A methionine sat on a strand at our binding site, with arginines close by on either side. It belonged to the target, a WGR domain-containing protein from Microvirga.

Here was the target's sequence: MFEIYRIETVASEGAGGGVIRRIMVRTDSLDKAKERALKVFSLARRPQSRDPEVEAVRVLNGAGHEVFSISTRD

And here was our starting point, a helical minibinder of 88 residues: QSLSELIDEFQDKVDEEVIGGAKGLSKSEVDELQNIYNDLQMAESKREMRRARRRLIRFYRRNRSKLSKRERRIIRLMARLMRLIINQ

Predicted starting complex, target first:
């Protein structure tokens, strides 16, 4: 069953906090959504990134429940 | 190549533009590209797909000189496949 997951990157407190980006992923696989989230998190942490300093990424399912997260402190 | 696969390639390019700032796109241009990607992922009707396609084509026309040859090809192919789906 295909579902729209929401990937959100979250700024560190020093960079103002809050959600930086919301990325929608239509997939039938939570694992694919997680893979995308990890890729986005890695790219956002590169020195050349345009985004504020990112602290975490999370994945929400279609019902809006957080089903995966990871942070720089993990 | 299916529309789904092209959307994945487009998503990869959005990520590269967002992270690297490649080709000199502004923050607002990067945000619009992300919004177009999200519209494509969320589209559930031909009307929504048509709207997303119009935004993609407008973005392409405005920013063509800032895009690589490969990026231009991906966007043109996506627009063609979307037209076929809309006209089914």
């Amino acid at each position: 069953m295909f579902e729209i997951y929401r990937i959100e990157t979250v700024a560190s407190e020093g960079a103002g906090g809050g959600v930086i980006r919301r990325i929608m992923v239509r997939t039938d696989s939570l694992d694919k959504a997680k893979e995308r989230a990890l890729k986005v998190f890695s790219l956002a942490r590169r020195p050349q990134s345009r985004d504020p300093e990112v602290e975490a990424v999370r994945v929400l399912n279609g019902a809006g429940h957080e089903v995966f997260s990871i942070s720089t402190r993990d | 190549q299916s529309l789904s696969e092209l959307i994945d390639e487009f998503q990869d390019k959005v990520d590269e533009e967002v992270i690297g700032g490649a080709k000199g796109l502004s923050k607002s241009e990067v945000d619009e590209l992300q919004n177009i990607y999200n519209d494509l992922q969320m589209a559930e009707s031909k009307r929504e797909m048509r709207r997303a396609r119009r935004r993609l084509i407008r973005f392409y026309r405005r920013n063509r000189s800032k895009l690589s040859k490969r990026e231009r090809r991906i966007i043109r192919l996506m627009a063609r496949l979307m037209r076929l789906i809309i006209n089914q």

Every structure and binding change that follows came from a model's prediction of the interface, and none was measured. Each trial made one or more swaps in the baseline, the best binder up to that point.

## Trial 1

V30W, Q34L, N38W and A43E, in and just after helix 2, were together predicted to be very harmful. N38 had hydrogen-bonded to the backbone of target R22 and M24, while the others only grazed the surface. Tryptophan probably could not replace that small amide, though the model offered no reliable pose to check.

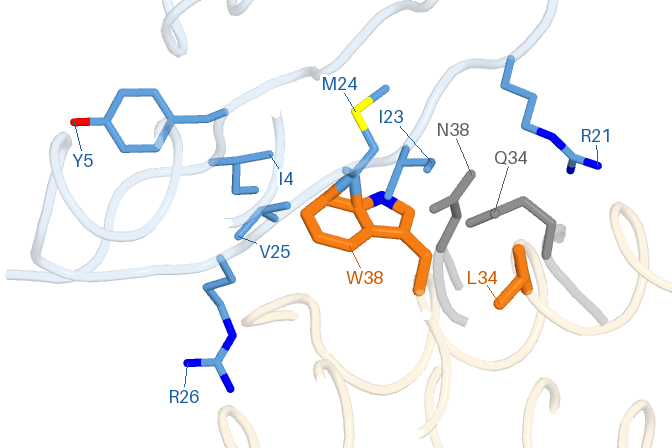
N38W and Q34L are shown near target I23 and M24, with old side chains gray, new ones orange and target residues blue. These views use one predicted model apiece and draw its polar contacts as dashes; some don't hold up in repeat predictions, and the text doesn't count them.

## Trial 2

N38E alone was predicted to bind more weakly. Asparagine can both donate and accept hydrogen bonds, whereas charged glutamate only accepts. The pose was uncertain, but that difference plausibly broke the pairing with the target's backbone.

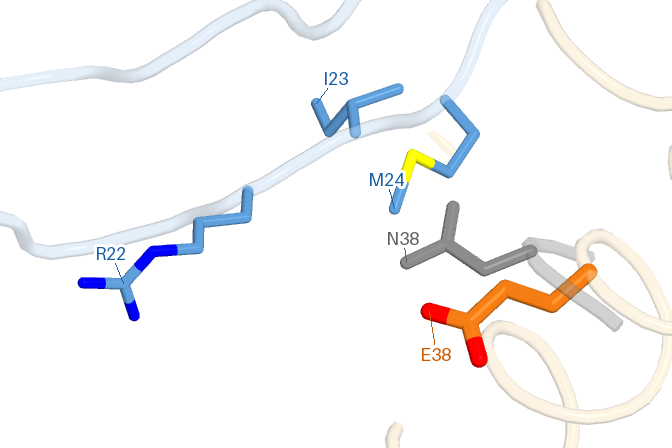
N38E appears beside target R22, I23 and M24.

## Trial 3

The loop swap S26R was predicted to be harmless, but brought no gain and was dropped. Serine and arginine alike only brushed target R50, so little seemed to be at stake.

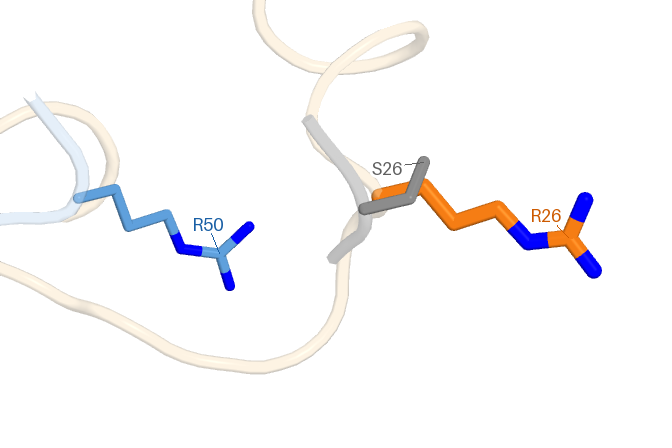
S26R is drawn with target R50.

## Trial 4

Weaker binding was predicted for I19Q, K27D, Y37F and E44D. In helix 1, I19 had rested against target L43 and A44; in helix 2, Y37 had hydrogen-bonded to the backbone of target M24. Making the first polar and removing the second's hydroxyl could each have hurt, but the variant could not be placed reliably.

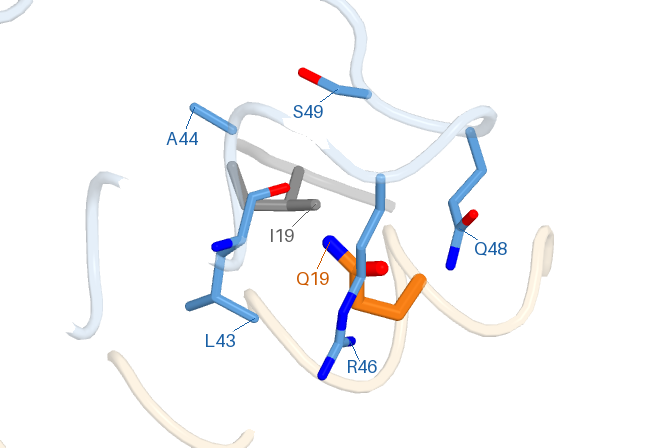
I19Q is overlaid on the earlier pose near target L43 and A44.

## Trial 5

D12E, I19H, N38E and M42L were predicted to do great harm. D12 had formed salt bridges with target R36 and K39, and M42 had leaned on target I4 and M24. The drop exceeded that of N38E alone, suggesting that the other swaps added damage, although no dependable pose showed how.

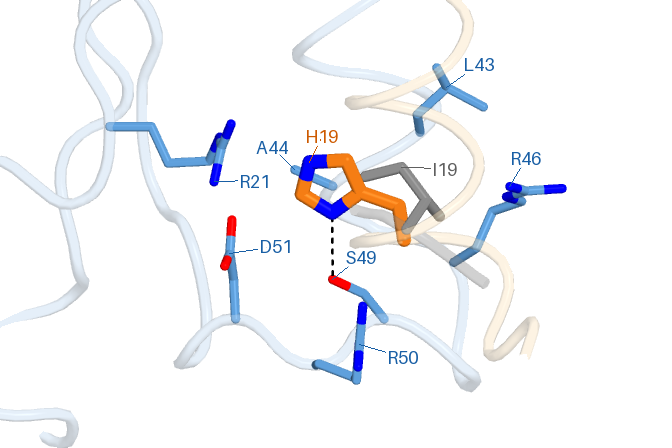
I19H is shown among target L43, A44 and R50.

## Trial 6

With Q11K, I19M, D31Q and Q41V, the design was predicted to bind far more weakly. Q11 had lain against target R36, and D31 had paired with target R21. Adding a positive charge and removing a negative one likely suited these arginines poorly, though the new contacts remained unresolved.

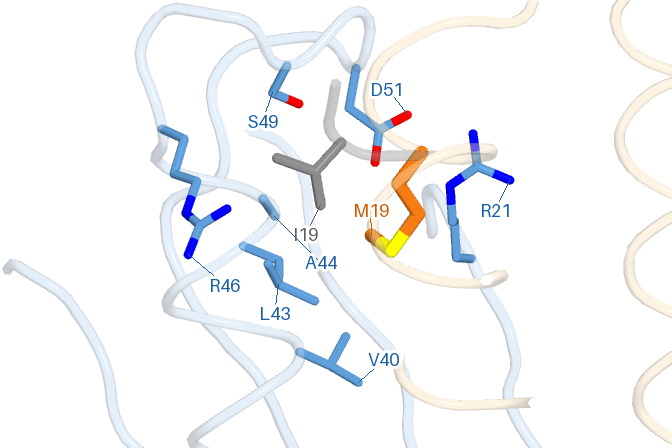
I19M appears near target V40, L43 and A44.

## Trial 7

D15E, V18W, V30E and N38F were predicted to be strongly harmful. D15 had formed a salt bridge with target R36, and V18 had touched target R21. No trustworthy pose emerged, but one suspect was phenylalanine, whose ring could not supply N38's hydrogen bonds.

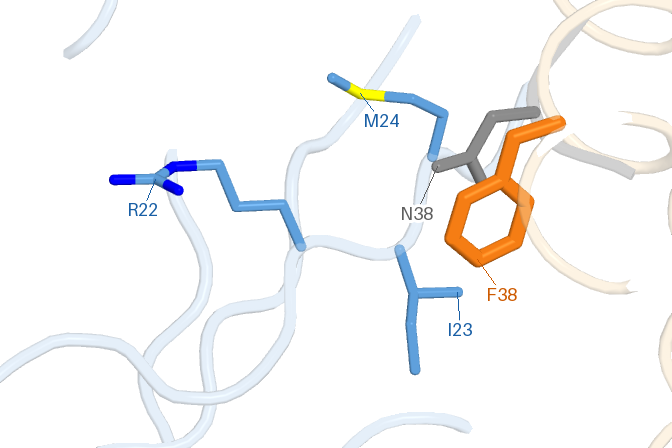
N38F is laid onto the earlier pose beside target R22, I23 and M24.

## Trial 8

Q41Y, by itself, was predicted to bind much more weakly. This helix 2 glutamine had nestled against target M24 and hydrogen-bonded with target R26, including its backbone. The model could not settle the variant; perhaps a rigid ring failed to fit where the slender amide had.

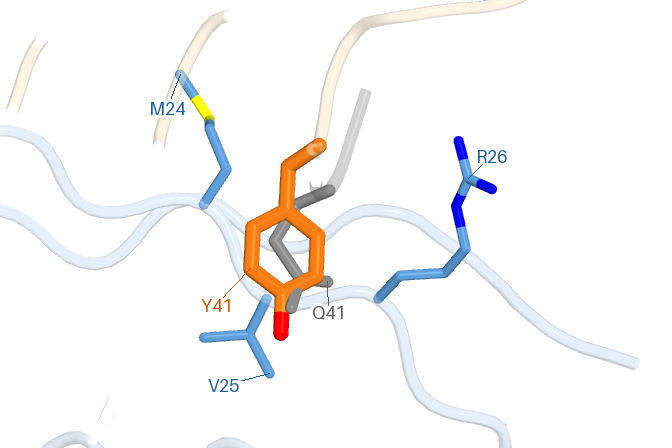
Q41Y is drawn against target M24, V25 and R26.

## Trial 9

In helix 1, D15Y was predicted to be harmful. It removed the charge that had paired with target R36 and left the pose in doubt. The bulky ring apparently offered too little in return.

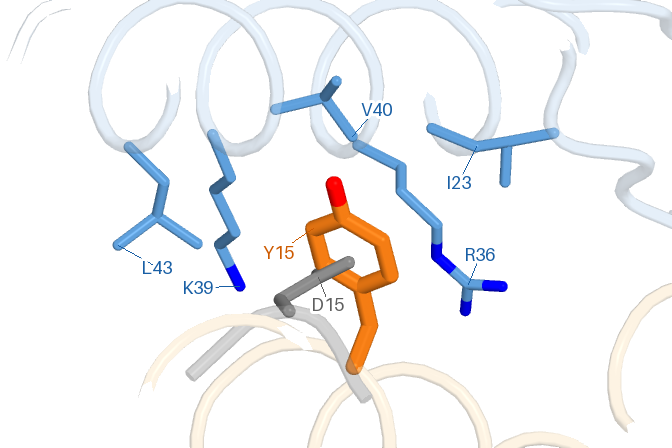
D15Y is shown with target R36, V40 and L43.

## Trial 10

At the same position, D15I was predicted to be helpful, and it became the baseline. Isoleucine also gave up the salt bridge, but lightly touched target R36, V40 and L43, while binder D8 picked up a bridge to that arginine. This partly hydrophobic spot seemed to suit a compact aliphatic group better than aspartate or the larger tyrosine.

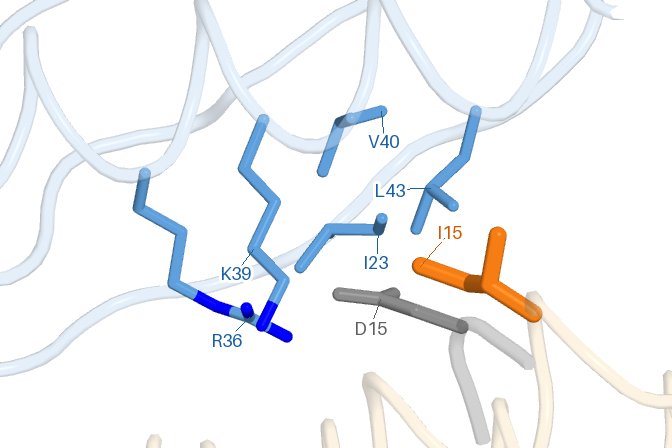
D15I is shown with target R36, V40 and L43.

## Trial 11

Far tighter binding was predicted for E17I and I19V, and both were carried forward. Position 17 made no lasting contact either way. In the baseline, I19 had lain against only target L43, whereas valine reached target R21, I23, V40, L43 and A44.

Binder I15 also settled against target R36, and binder Q11 and V18 gained hydrogen bonds, although D8 and D31 lost their salt bridges. The smaller side chain may have let helix 1 seat more closely, but neither swap was tested alone.

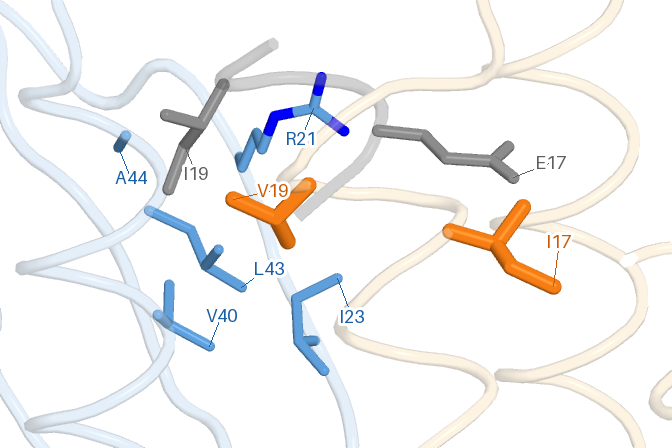
I19V and E17I appear with target I23, V40 and L43, the old binder laid onto the new pose.

## Trial 12

E16R, V19M, L25R and Y37F were predicted to be highly harmful. E16 had formed a salt bridge with target K39, which arginine would tend to repel, and methionine may have crowded valine's niche. Without a credible pose, both explanations remained guesses.

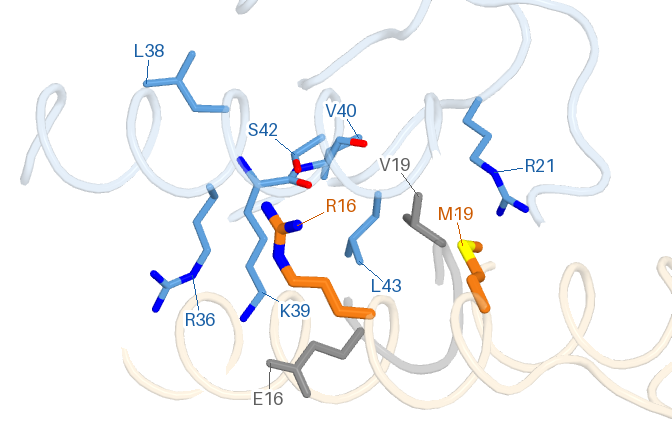
V19M and E16R are overlaid on the earlier pose near target K39, V40 and L43.

## Trial 13

The variant with V18E, K23R, L25H and Y37M was predicted to bind far more weakly. E18 gained a salt bridge to target R21 but also approached the like-charged target D51. Position 37 lost its bond to the backbone of target M24, and V19 slipped off target R21 and I23. Those costs apparently outweighed the new bridge.

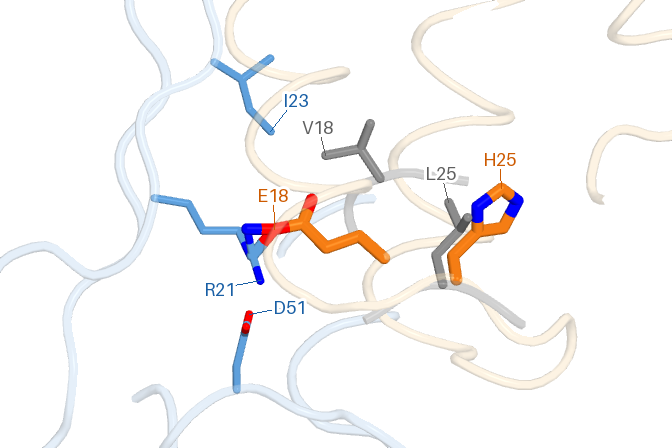
V18E and L25H are drawn with target R21, I23 and D51.

## Trial 14

A22E, K27D, R62K and Q88A were predicted to be helpful, and all joined the baseline. Positions 22 and 27 had merely skimmed target R50. Now E22, in the loop, hydrogen-bonded to target Q48, and D27, in helix 2, formed a salt bridge with target R50. Binder D31 also regained its bridge to target R21.

Positions 62 and 88 made no steady contact, so the acids facing this basic surface were the likelier contributors, though neither was isolated.

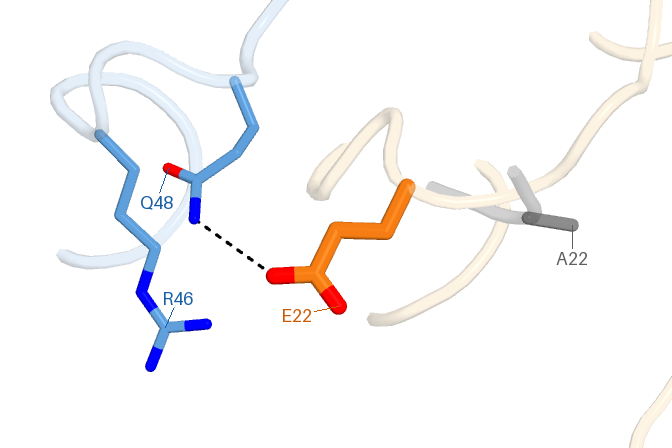
A22E appears near target R46 and Q48, the old binder laid onto the new pose.

## Trial 15

Much weaker binding was predicted for Q11K, D27Y, D31T and Y37N. K11 lost glutamine's bond to the backbone of target R26. Positions 27 and 31 traded their salt bridges for uncharged contacts with target R21, and N37 kept the hydrogen bond to target M24 but lost the ring's packing. These losses probably added up.

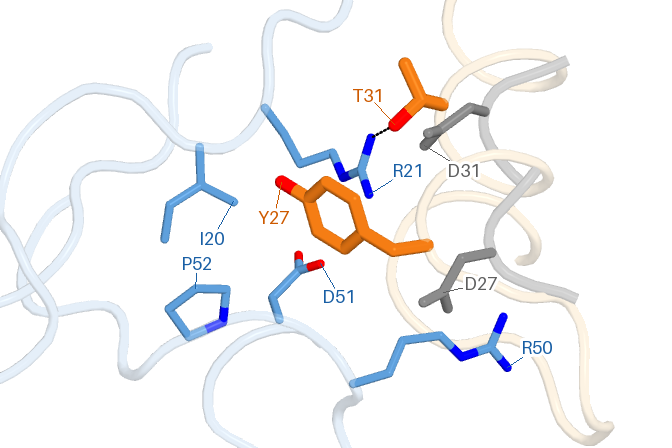
D27Y and D31T are shown beside target R21 and R50.

## Trial 16

D8S with D27F was predicted to be harmless but no better, so the baseline stayed. D8, by then bridging to target K32 and R36, became a serine that hydrogen-bonded to the latter. F27 lay against target R50 in place of a salt bridge. The new contacts may have roughly repaid the old, or the swaps may have offset each other.

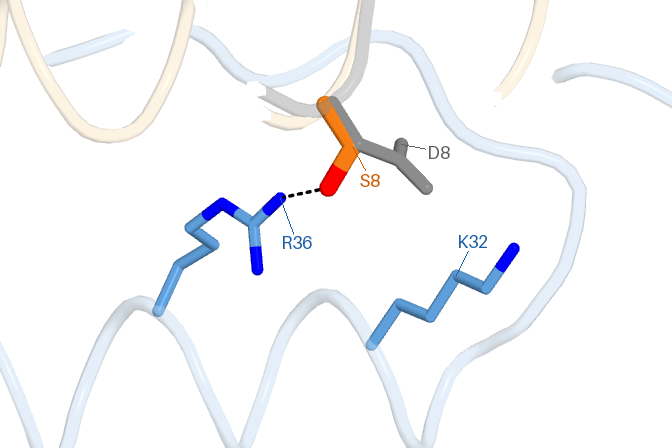
D8S is drawn with target K32 and R36.

## Trial 17

G21W and D27W were predicted to be very harmful. In the loop, W21 gained packing and a backbone hydrogen bond with target R50, but W27 lost the salt bridge to it. Binder Q11 and Q34 also lost hydrogen bonds, suggesting that the large rings, or the loss of glycine's flexibility, had shifted the interface.

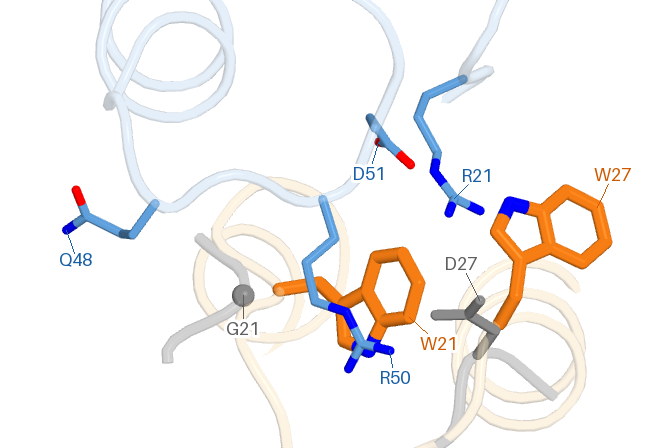
G21W and D27W appear among target R21, Q48, R50 and D51.

## What the predictions favored

The best design came from trial 14 and carried D15I, E17I, I19V, A22E, K27D, R62K and Q88A. Its interface was modelled with confidence, and it was predicted to bind far more tightly than the start.

This was its sequence: QSLSELIDEFQDKVIEIVVGGEKGLSDSEVDELQNIYNDLQMAESKREMRRARRRLIRFYRKNRSKLSKRERRIIRLMARLMRLIINA

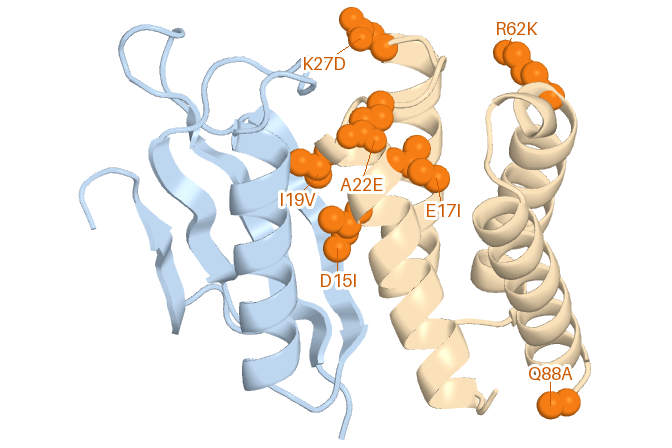
The whole final complex shows the target in pale blue, the binder in pale orange and the changed side chains as orange spheres.

On helix 1, the predictions favored compact hydrophobic side chains: I15 against target I23, R36 and V40, and V19 against target V40, L43 and A44. On helix 2, they favored Y37 and the amides N38 and Q41, which hydrogen-bonded to the target strand's backbone and, with M42, gathered around target M24.

Around that core, acids at binder positions 8, 12, 16, 27 and 31 met the target's lysines and arginines, although those at 8 and 27 could be replaced together at no clear cost.

The clearest swaps to avoid were N38E, Q41Y and D15Y. Less certainly, since the evidence came from combined swaps, the predictions also disfavored longer or polar residues at 19, replacing Y37, tryptophans at 21 and 27, and positive charges at 11 or 16.